Substitutions in a nanobody designed against a DUF4326 protein

The target is a DUF4326 domain-containing protein from Hyphomicrobiales.

Target sequence: MTTPVRLQLSRRKGFDLRALSESINGREAMHVGRPGRWGNPFVVGKHGDASHCVDLYKALLAGLLRVGAGPDIEALGRTRRFVAENVHELRGKNLACWCRPGAPCHADVLLQVANRPLRDEVR

Starting nanobody sequence, numbered sequentially along the chain: EVQLVESGGGLVQPGRSLTLSCAASGFAVSRNTMGWYRQAPGKQRELVAAISKSGIQYADSVKGRFTISRDNAKNSIYLQMNSLRPEDTALYYCAAVLHDYPVEIYWGQGTQVTVSS

The predicted pose of the binder on its target:
């Protein structure tokens, strides 16, 4: 039995995300860390510690944070829309980011959102 | 097991005040993101106010008139609504995002606020 998991990226020479993901559970891997559109818009130190930044990310994706016009507010709206429109592409894949194993990480939120049980929708 | 129960809605005249309450069970309001949404007839549900460990946010249309607050001892949140206007008429919902659980919004049943002469 395999489920999608979080993987840690490395800058070590010879690191191969595809090979690591295959060796762990045979799944495809997706990079969700910075840089990129999948990154957490809440910054450790600026918006709180790592746990707070992940909590804010959860609230953003759930729709409990205000979105609208303005520099920081527009970026949050873009992130929520991007994730809502694209998270299906992450389903069934391991998600890779820079965070240490066990540390709070937005990739864990994306794993949960991407792999929710399917709704009763005709496809 | 998770429940949100709103109360305090009613019919009021323009310019008056109401306080909405939301009692939570099955989780601690102090550890989670809580908020108020409203839905007027024929309109989409909209966020009114949210409270989390990192602060409070309001919709532009209610800033300066509405105040969200939290009472951890009663495991409840409140919405103080001052200077009410007819356009504030809506069904008001308590909502929660539980940070220890999958990303979902948990909703209460809603409490009706009607602002009319």

Every structure and every statement about binding below comes from computation, and none has been measured.

In trial 1, the variant T33L shows a gain in predicted affinity. In CDR1 of the binder, T33 rests against target A59 and L64. Leucine keeps A59 and trades L64 for target D55, while binder V103 picks up a contact and a backbone hydrogen bond with target Q112. The gain may therefore come from the longer side chain or from a small adjustment across the interface. This variant becomes the parent sequence, the one on which further substitutions are made and against which they are judged.

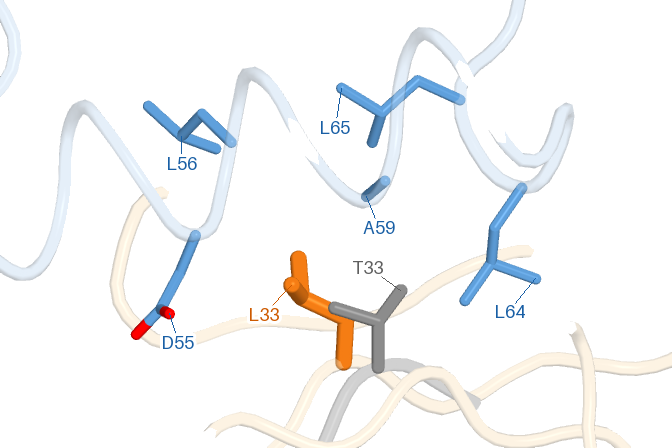
T33L beside target D55, L56, A59, L64 and L65, with the old side chain in gray, the new one in orange and target residues in blue. The close-ups each come from a single predicted structure, whose polar contacts are dashed; the discussion ignores those that don't recur across predictions.

In trial 2, G55Y with Y101G appears to improve predicted binding greatly. G55 in CDR2 has no steady contact with the target, whereas tyrosine reaches target F42, H47, L56 and L65, a largely hydrophobic patch that suits an aromatic ring. In CDR3, position 101 keeps its backbone hydrogen bond to target K58 despite losing its side chain. Binder Y37 and S54 also gain hydrogen bonds to the target backbone, at L64 and H47 respectively. Covering the patch is a plausible benefit, but the effects of the two substitutions cannot be separated. Both enter the parent sequence.

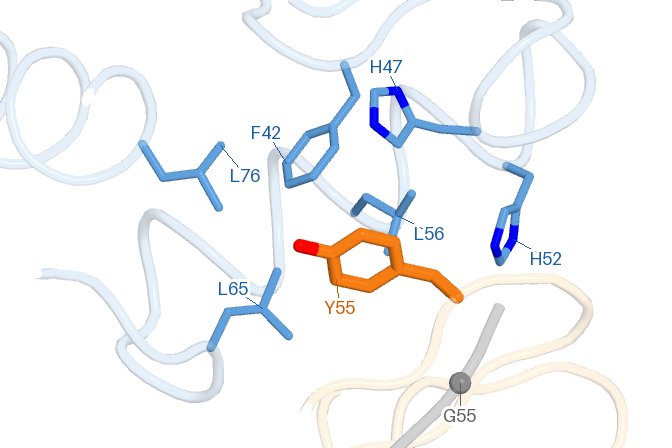
G55Y with target F42, H47, H52, L56, L65 and L76.

In trial 3, A59G and L98I in the binder are expected to leave affinity for the target intact. Binder position 59, in CDR2, only grazes target R66 as either alanine or glycine. Position 98, in CDR3, bonds to target K58 through its backbone, which isoleucine does as readily as leucine. The parent sequence is unchanged.

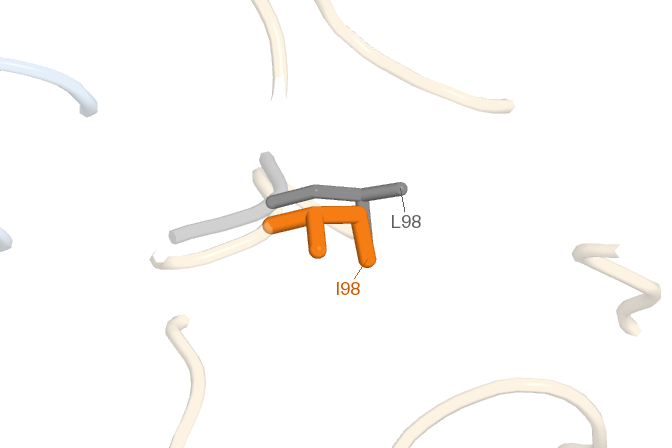
L98I, with no target residue near enough to be drawn.

In trial 4, modelled binding after V97I remains comparable. V97 in CDR3 sits against target K58, A59 and L64. The slightly larger isoleucine keeps K58 and A59 but loses L64, and the binder shifts on the target. Binder Y55 gains target H52, while binder L33 leaves target L56 and A59 and binder Y37 loses its hydrogen bond to the backbone of target G63. The extra carbon seems to be accommodated by rearrangement, with no net benefit, and V97 stays.

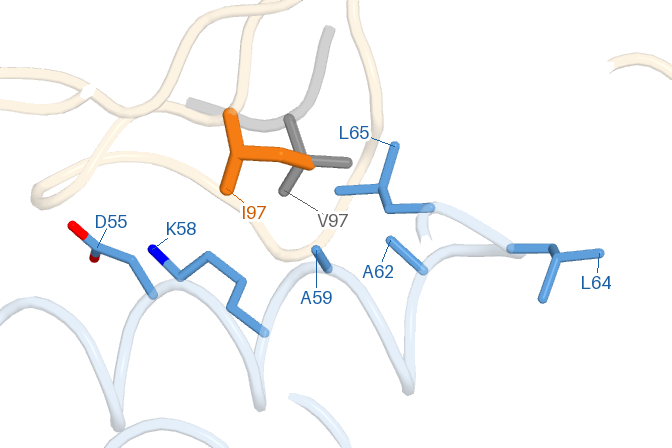
V97I among target D55, K58, A59, A62, L64 and L65.

With P102G, in trial 5, the binder is expected to bind less tightly. Either residue at this CDR3 position only brushes target K58 and Q112, but the neighboring V103 loses its backbone hydrogen bond to target R116. Proline restricts a backbone and glycine frees it, so P102 may help hold the loop in a useful shape. The parent sequence keeps its proline.

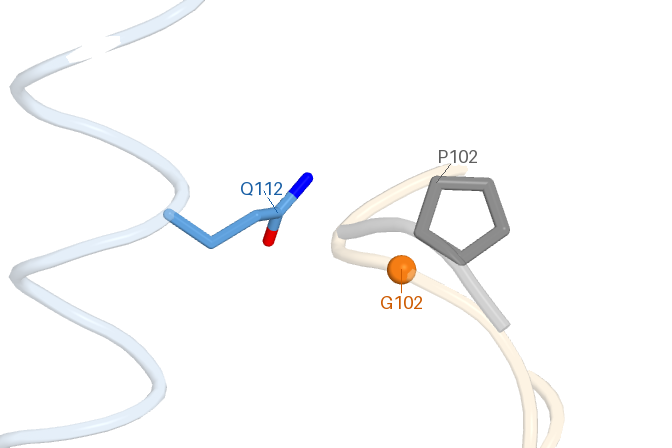
P102G next to target Q112.

In trial 6, the variant carrying Y55R and G101A shows a large loss of predicted affinity. Arginine gives up the tyrosine's contacts with target F42, L56 and L65. It lies against target H47 and H52 and forms hydrogen bonds to the backbone of target K46 and H47. A101 retains the backbone bond to target K58. Elsewhere, binder L33 and Q57 lose target L56 and L65 respectively, and binder S54 loses its bond to target H47. The new polar contacts may be poor compensation for the hydrophobic ones, though the alanine could also contribute. Neither substitution is kept.

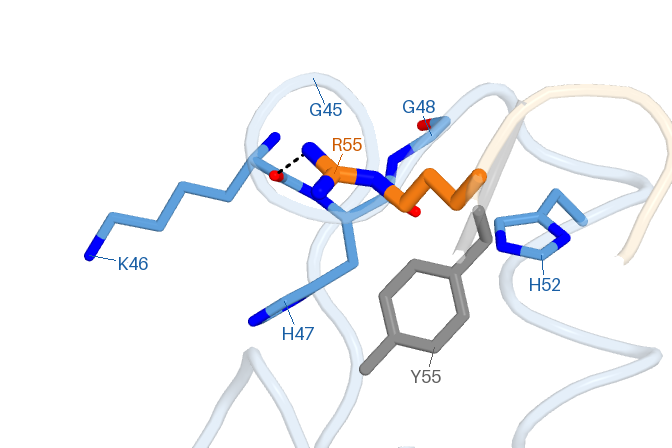
Y55R with target G45, K46, H47, G48 and H52, the old binder laid onto the new pose.

In trial 7, Y55L appears to have no real effect on predicted binding. Leucine keeps target L56 but lacks the tyrosine's contacts with F42, H47 and L65, while binder L47 gains a contact with target L65. This suggests that an aromatic ring is dispensable at position 55, provided that a hydrophobic side chain still reaches L56. Tyrosine remains in the parent sequence.

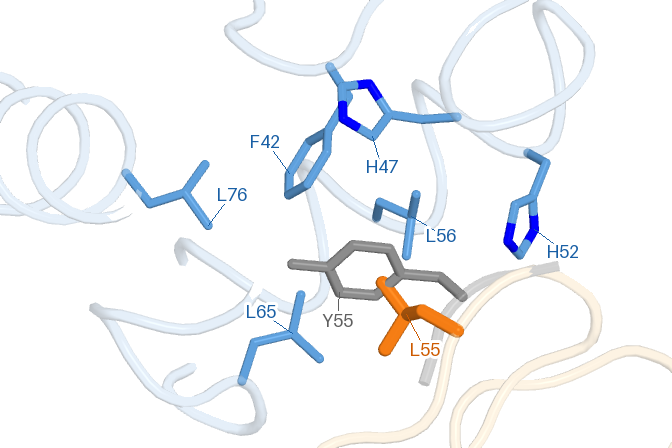
Y55L with target F42, H47, H52, L56, L65 and L76.

In trial 8, L33Y and P102E in the binder are expected to lower affinity for the target. L33 contacts target D55, L56 and A59, and tyrosine drops D55 while adding L64 and L65. Glutamate at 102 makes fuller contact with target Q112 than proline does. However, binder Q57 loses target L65 and binder V103 loses Q112, so each new side chain may be displacing an existing partner. Losing the proline could matter too, as in trial 5. The pair is set aside.

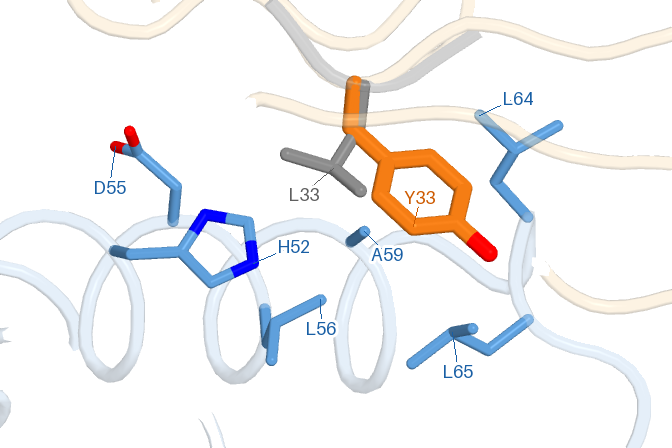
L33Y beside target H52, D55, L56, A59, L64 and L65.

In trial 9, computed binding after S54G stays about the same. The CDR2 serine forms a hydrogen bond to the backbone of target H47, whereas glycine only skims target H47 and H52. Binder S52 gains contact with H52, and binder L33 exchanges target D55 for L64 and L65. The serine's bond seems either unimportant or offset by these adjustments, and the parent sequence stands.

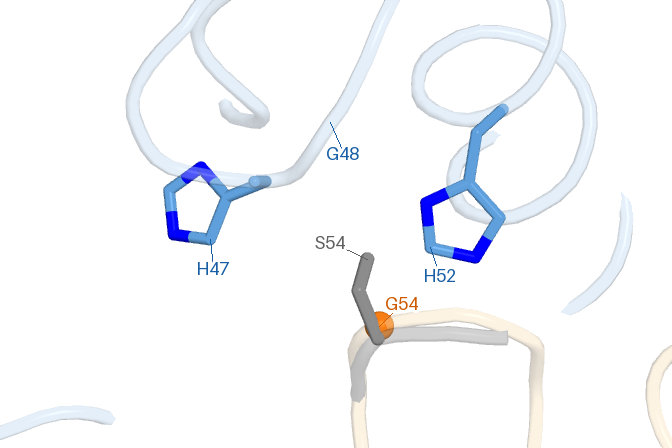
S54G near target H47, G48 and H52.

With V97Y, in trial 10, the binder is expected to bind far less tightly. Valine fits against target K58, A59 and L64, but the tyrosine variant cannot be placed reliably on the target, so its contacts are unknown. Since even isoleucine shifts the binder, a reasonable inference is that this site lacks room for a large ring. V97 is retained.

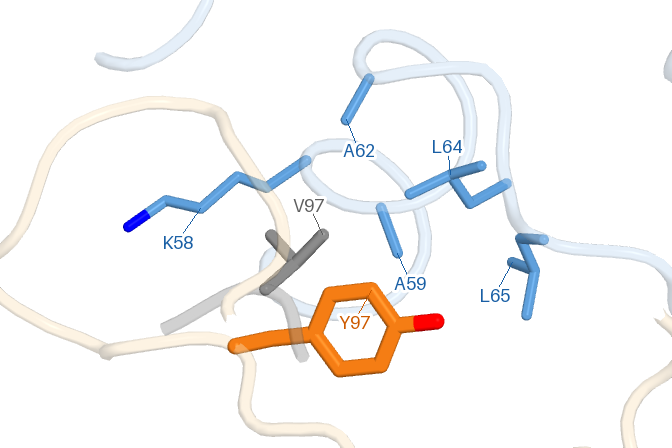
V97Y with target K58, A59, A62, L64 and L65.

In trial 11, the variant L33T shows a gain in predicted affinity. Leucine's contacts with target D55, L56 and A59 give way to threonine's with A59 and L64. Binder S52 gains a backbone hydrogen bond to target H52, and binder S54 loses its bond to target H47. This reverses trial 1, but the binder now carries Y55 and G101. One possibility is that, with Y55 also reaching L56, a smaller residue at 33 lets CDR2 settle better. The preferred residue at a position can depend on the rest of the sequence, which makes earlier choices worth retesting. T33 joins Y55 and G101 in the parent sequence.

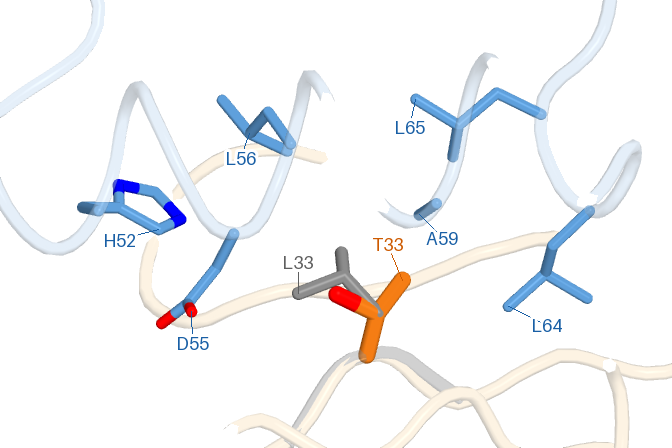
L33T beside target H52, D55, L56, A59, L64 and L65.

In trial 12, Y58M appears to make no difference to predicted binding. Y58 in CDR2 has only marginal contact with target R66, and methionine forms a backbone hydrogen bond to it. That bond does not involve the new side chain and brings no evident advantage, so Y58 stays.

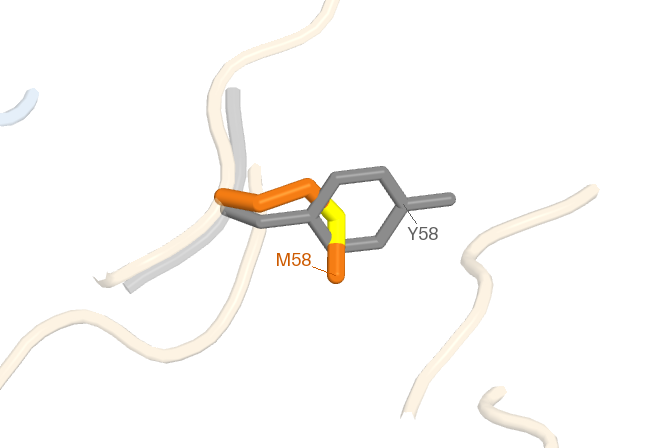
Y58M, with no target residue within drawing range.

In trial 13, P102W and I105N in the binder are expected to reduce affinity. Tryptophan rests against target Q112, which proline hardly reaches. I105 in CDR3 covers target A62, G63 and L64, and asparagine replaces these contacts with a hydrogen bond to the backbone of A62. Binder Y37 also loses its bond to the backbone of L64. On the other hand, binder L47 gains target L64 and L65, binder Y55 gains L65, and binder K63 no longer sits near the like charge of target R66. The loss may reflect a polar residue on a nonpolar surface, the missing proline, or both. Neither substitution is carried forward.

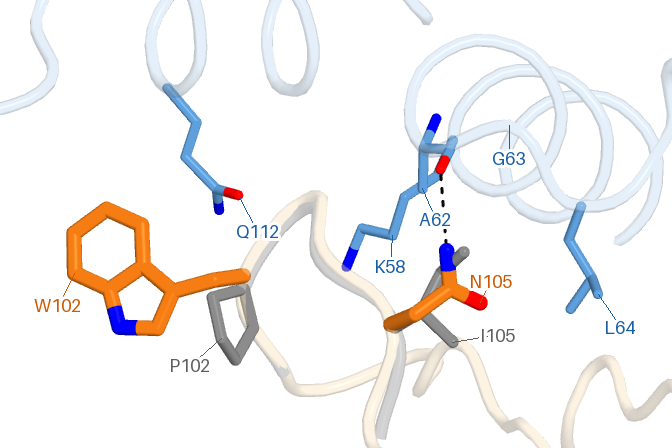
I105N and P102W with target K58, A62, G63, L64 and Q112.

In trial 14, modelled binding after Y58I remains comparable. Isoleucine, like tyrosine, scarcely meets target R66, and binder L47 gains target L65. Together with trial 12, this suggests that the side chain at binder position 58 contributes little to the interface. The parent sequence is unchanged.

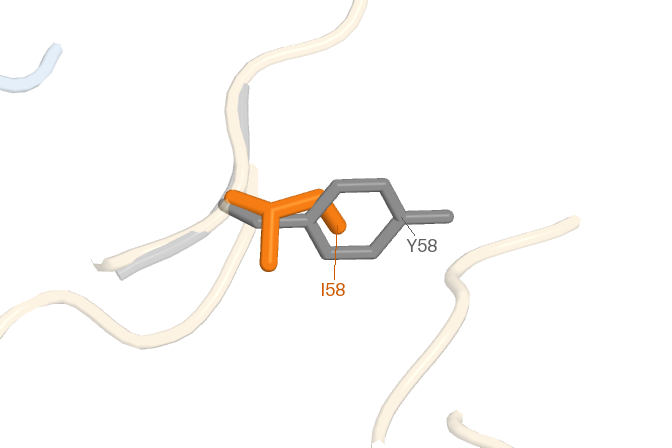
Y58I, with no target residue close enough to show.

With S52K, in trial 15, the binder is expected to bind about as tightly as before. S52 in CDR2 touches target H52 and bonds to it through both backbone and side chain. Lysine loses the backbone bond but keeps the other interactions, extends to target D55 and L56, and forms a salt bridge with D55. The cost of ordering and desolvating a long, charged side chain may cancel what the bridge provides. Serine stays.

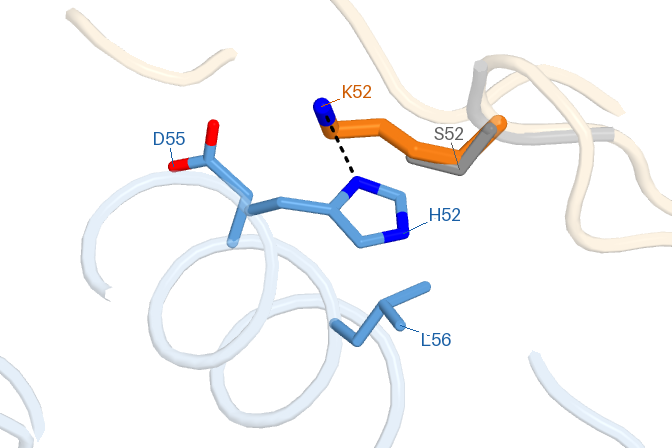
S52K with target H52, D55 and L56.

In trial 16, the variant carrying L98F and G101L shows a loss of predicted affinity. Both CDR3 positions keep their backbone hydrogen bonds to target K58, and binder L47 gains target L65, so the contacts do not explain the result. Either substitution could be responsible, and neither is kept.

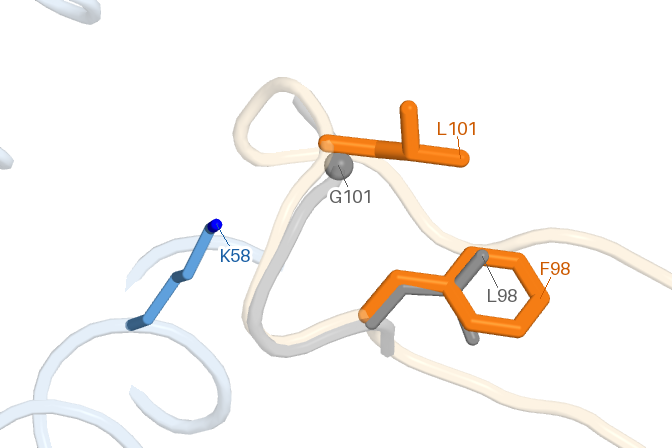
G101L and L98F around target K58.

In trial 17, T33F appears to impair predicted binding severely. Phenylalanine keeps the threonine's contacts with target A59 and L64 and adds L56 and L65. CDR2, however, loses ground: binder S52 loses its backbone bond to target H52, binder K53 leaves H52, and binder Y55 leaves target F42. As with tyrosine in trial 8, a ring at 33 seems to make its own contacts at the expense of its neighbors. T33 is retained.

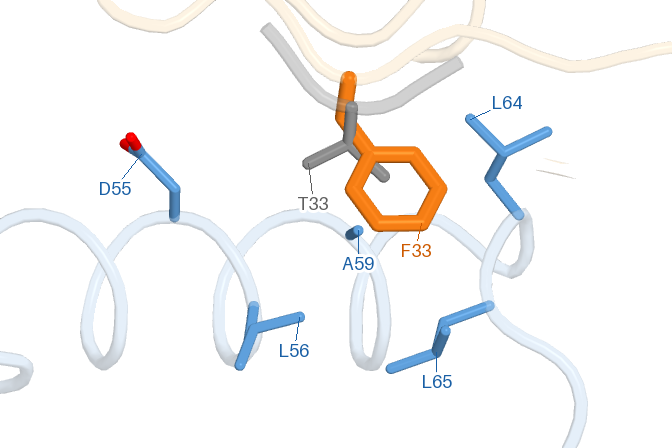
T33F beside target D55, L56, A59, L64 and L65.

In trial 18, M34I and G101Q in the binder are expected to lower affinity for the target. Position 34 in CDR1 only grazes target L64 with either side chain, and glutamine at 101 keeps the backbone bond to target K58. Nearby, binder L98 loses its own bond to K58, binder H99 switches its hydrogen bond from the side chain of target D55 to the backbone, and binder P102 gains target Q112. These shifts suggest that a side chain at 101 disturbs CDR3, although M34I cannot be excluded as a cause. The parent sequence stands.

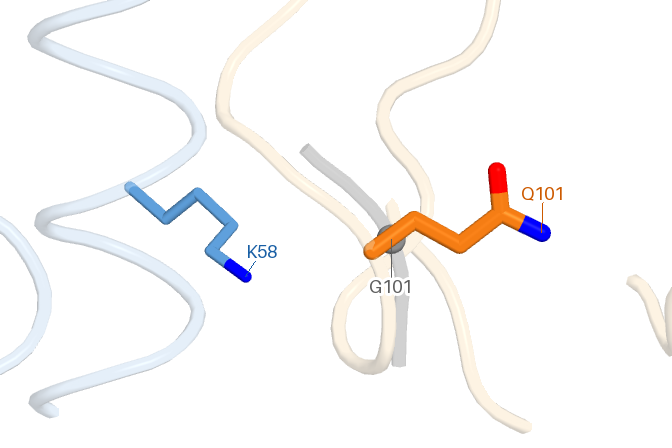
G101Q next to target K58.

The best design overall is the parent sequence from trial 11. It differs from the start only by G55Y and Y101G, and its predicted binding is far better.

Final sequence: EVQLVESGGGLVQPGRSLTLSCAASGFAVSRNTMGWYRQAPGKQRELVAAISKSYIQYADSVKGRFTISRDNAKNSIYLQMNSLRPEDTALYYCAAVLHDGPVEIYWGQGTQVTVSS

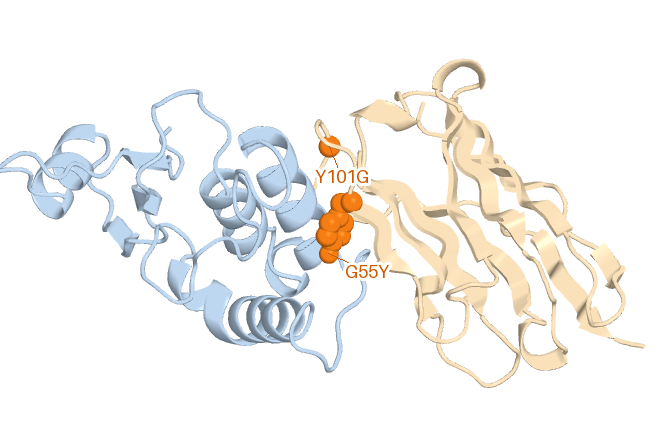
The whole final complex, with the target in pale blue, the binder in pale orange and the side chains that differ from the start as orange spheres.

Against this target, the predictions favor a binder that covers the helix face bearing H52, D55, L56, K58, A59 and A62, along with the following loop from G63 to R66. Binder position 55 does well with a hydrophobic side chain that reaches target L56, either tyrosine or leucine, while arginine appears only in a much poorer pair. Positions 33 and 97, both against target A59 and L64, favor compact side chains: threonine at 33 once Y55 and G101 are present, and valine or isoleucine at 97. Aromatic rings are best avoided at both.

In CDR3, the backbone of binder L98, H99 and G101 holds target K58, V103 lies against target L61, A62 and V113 and bonds to Q112 and R116, and I105 covers target A62 to L64. The predictions favor proline at 102. They also lean toward glycine at 101 and a nonpolar residue at 105, although that evidence comes only from paired substitutions. Around the edge, binder S52 and K53 meet target H52, binder Y37 and Q57 bond to the backbone of the target loop, and binder D60 forms a salt bridge with target R66. Of these, only S52 is tested directly.

Binder positions 52, 54, 58 and 59 tolerate the substitutions tried without gaining from them. An added hydrogen bond, salt bridge or larger contact surface does not by itself raise predicted affinity, and the predictions favor side chains that fit their site without crowding the contacts around them.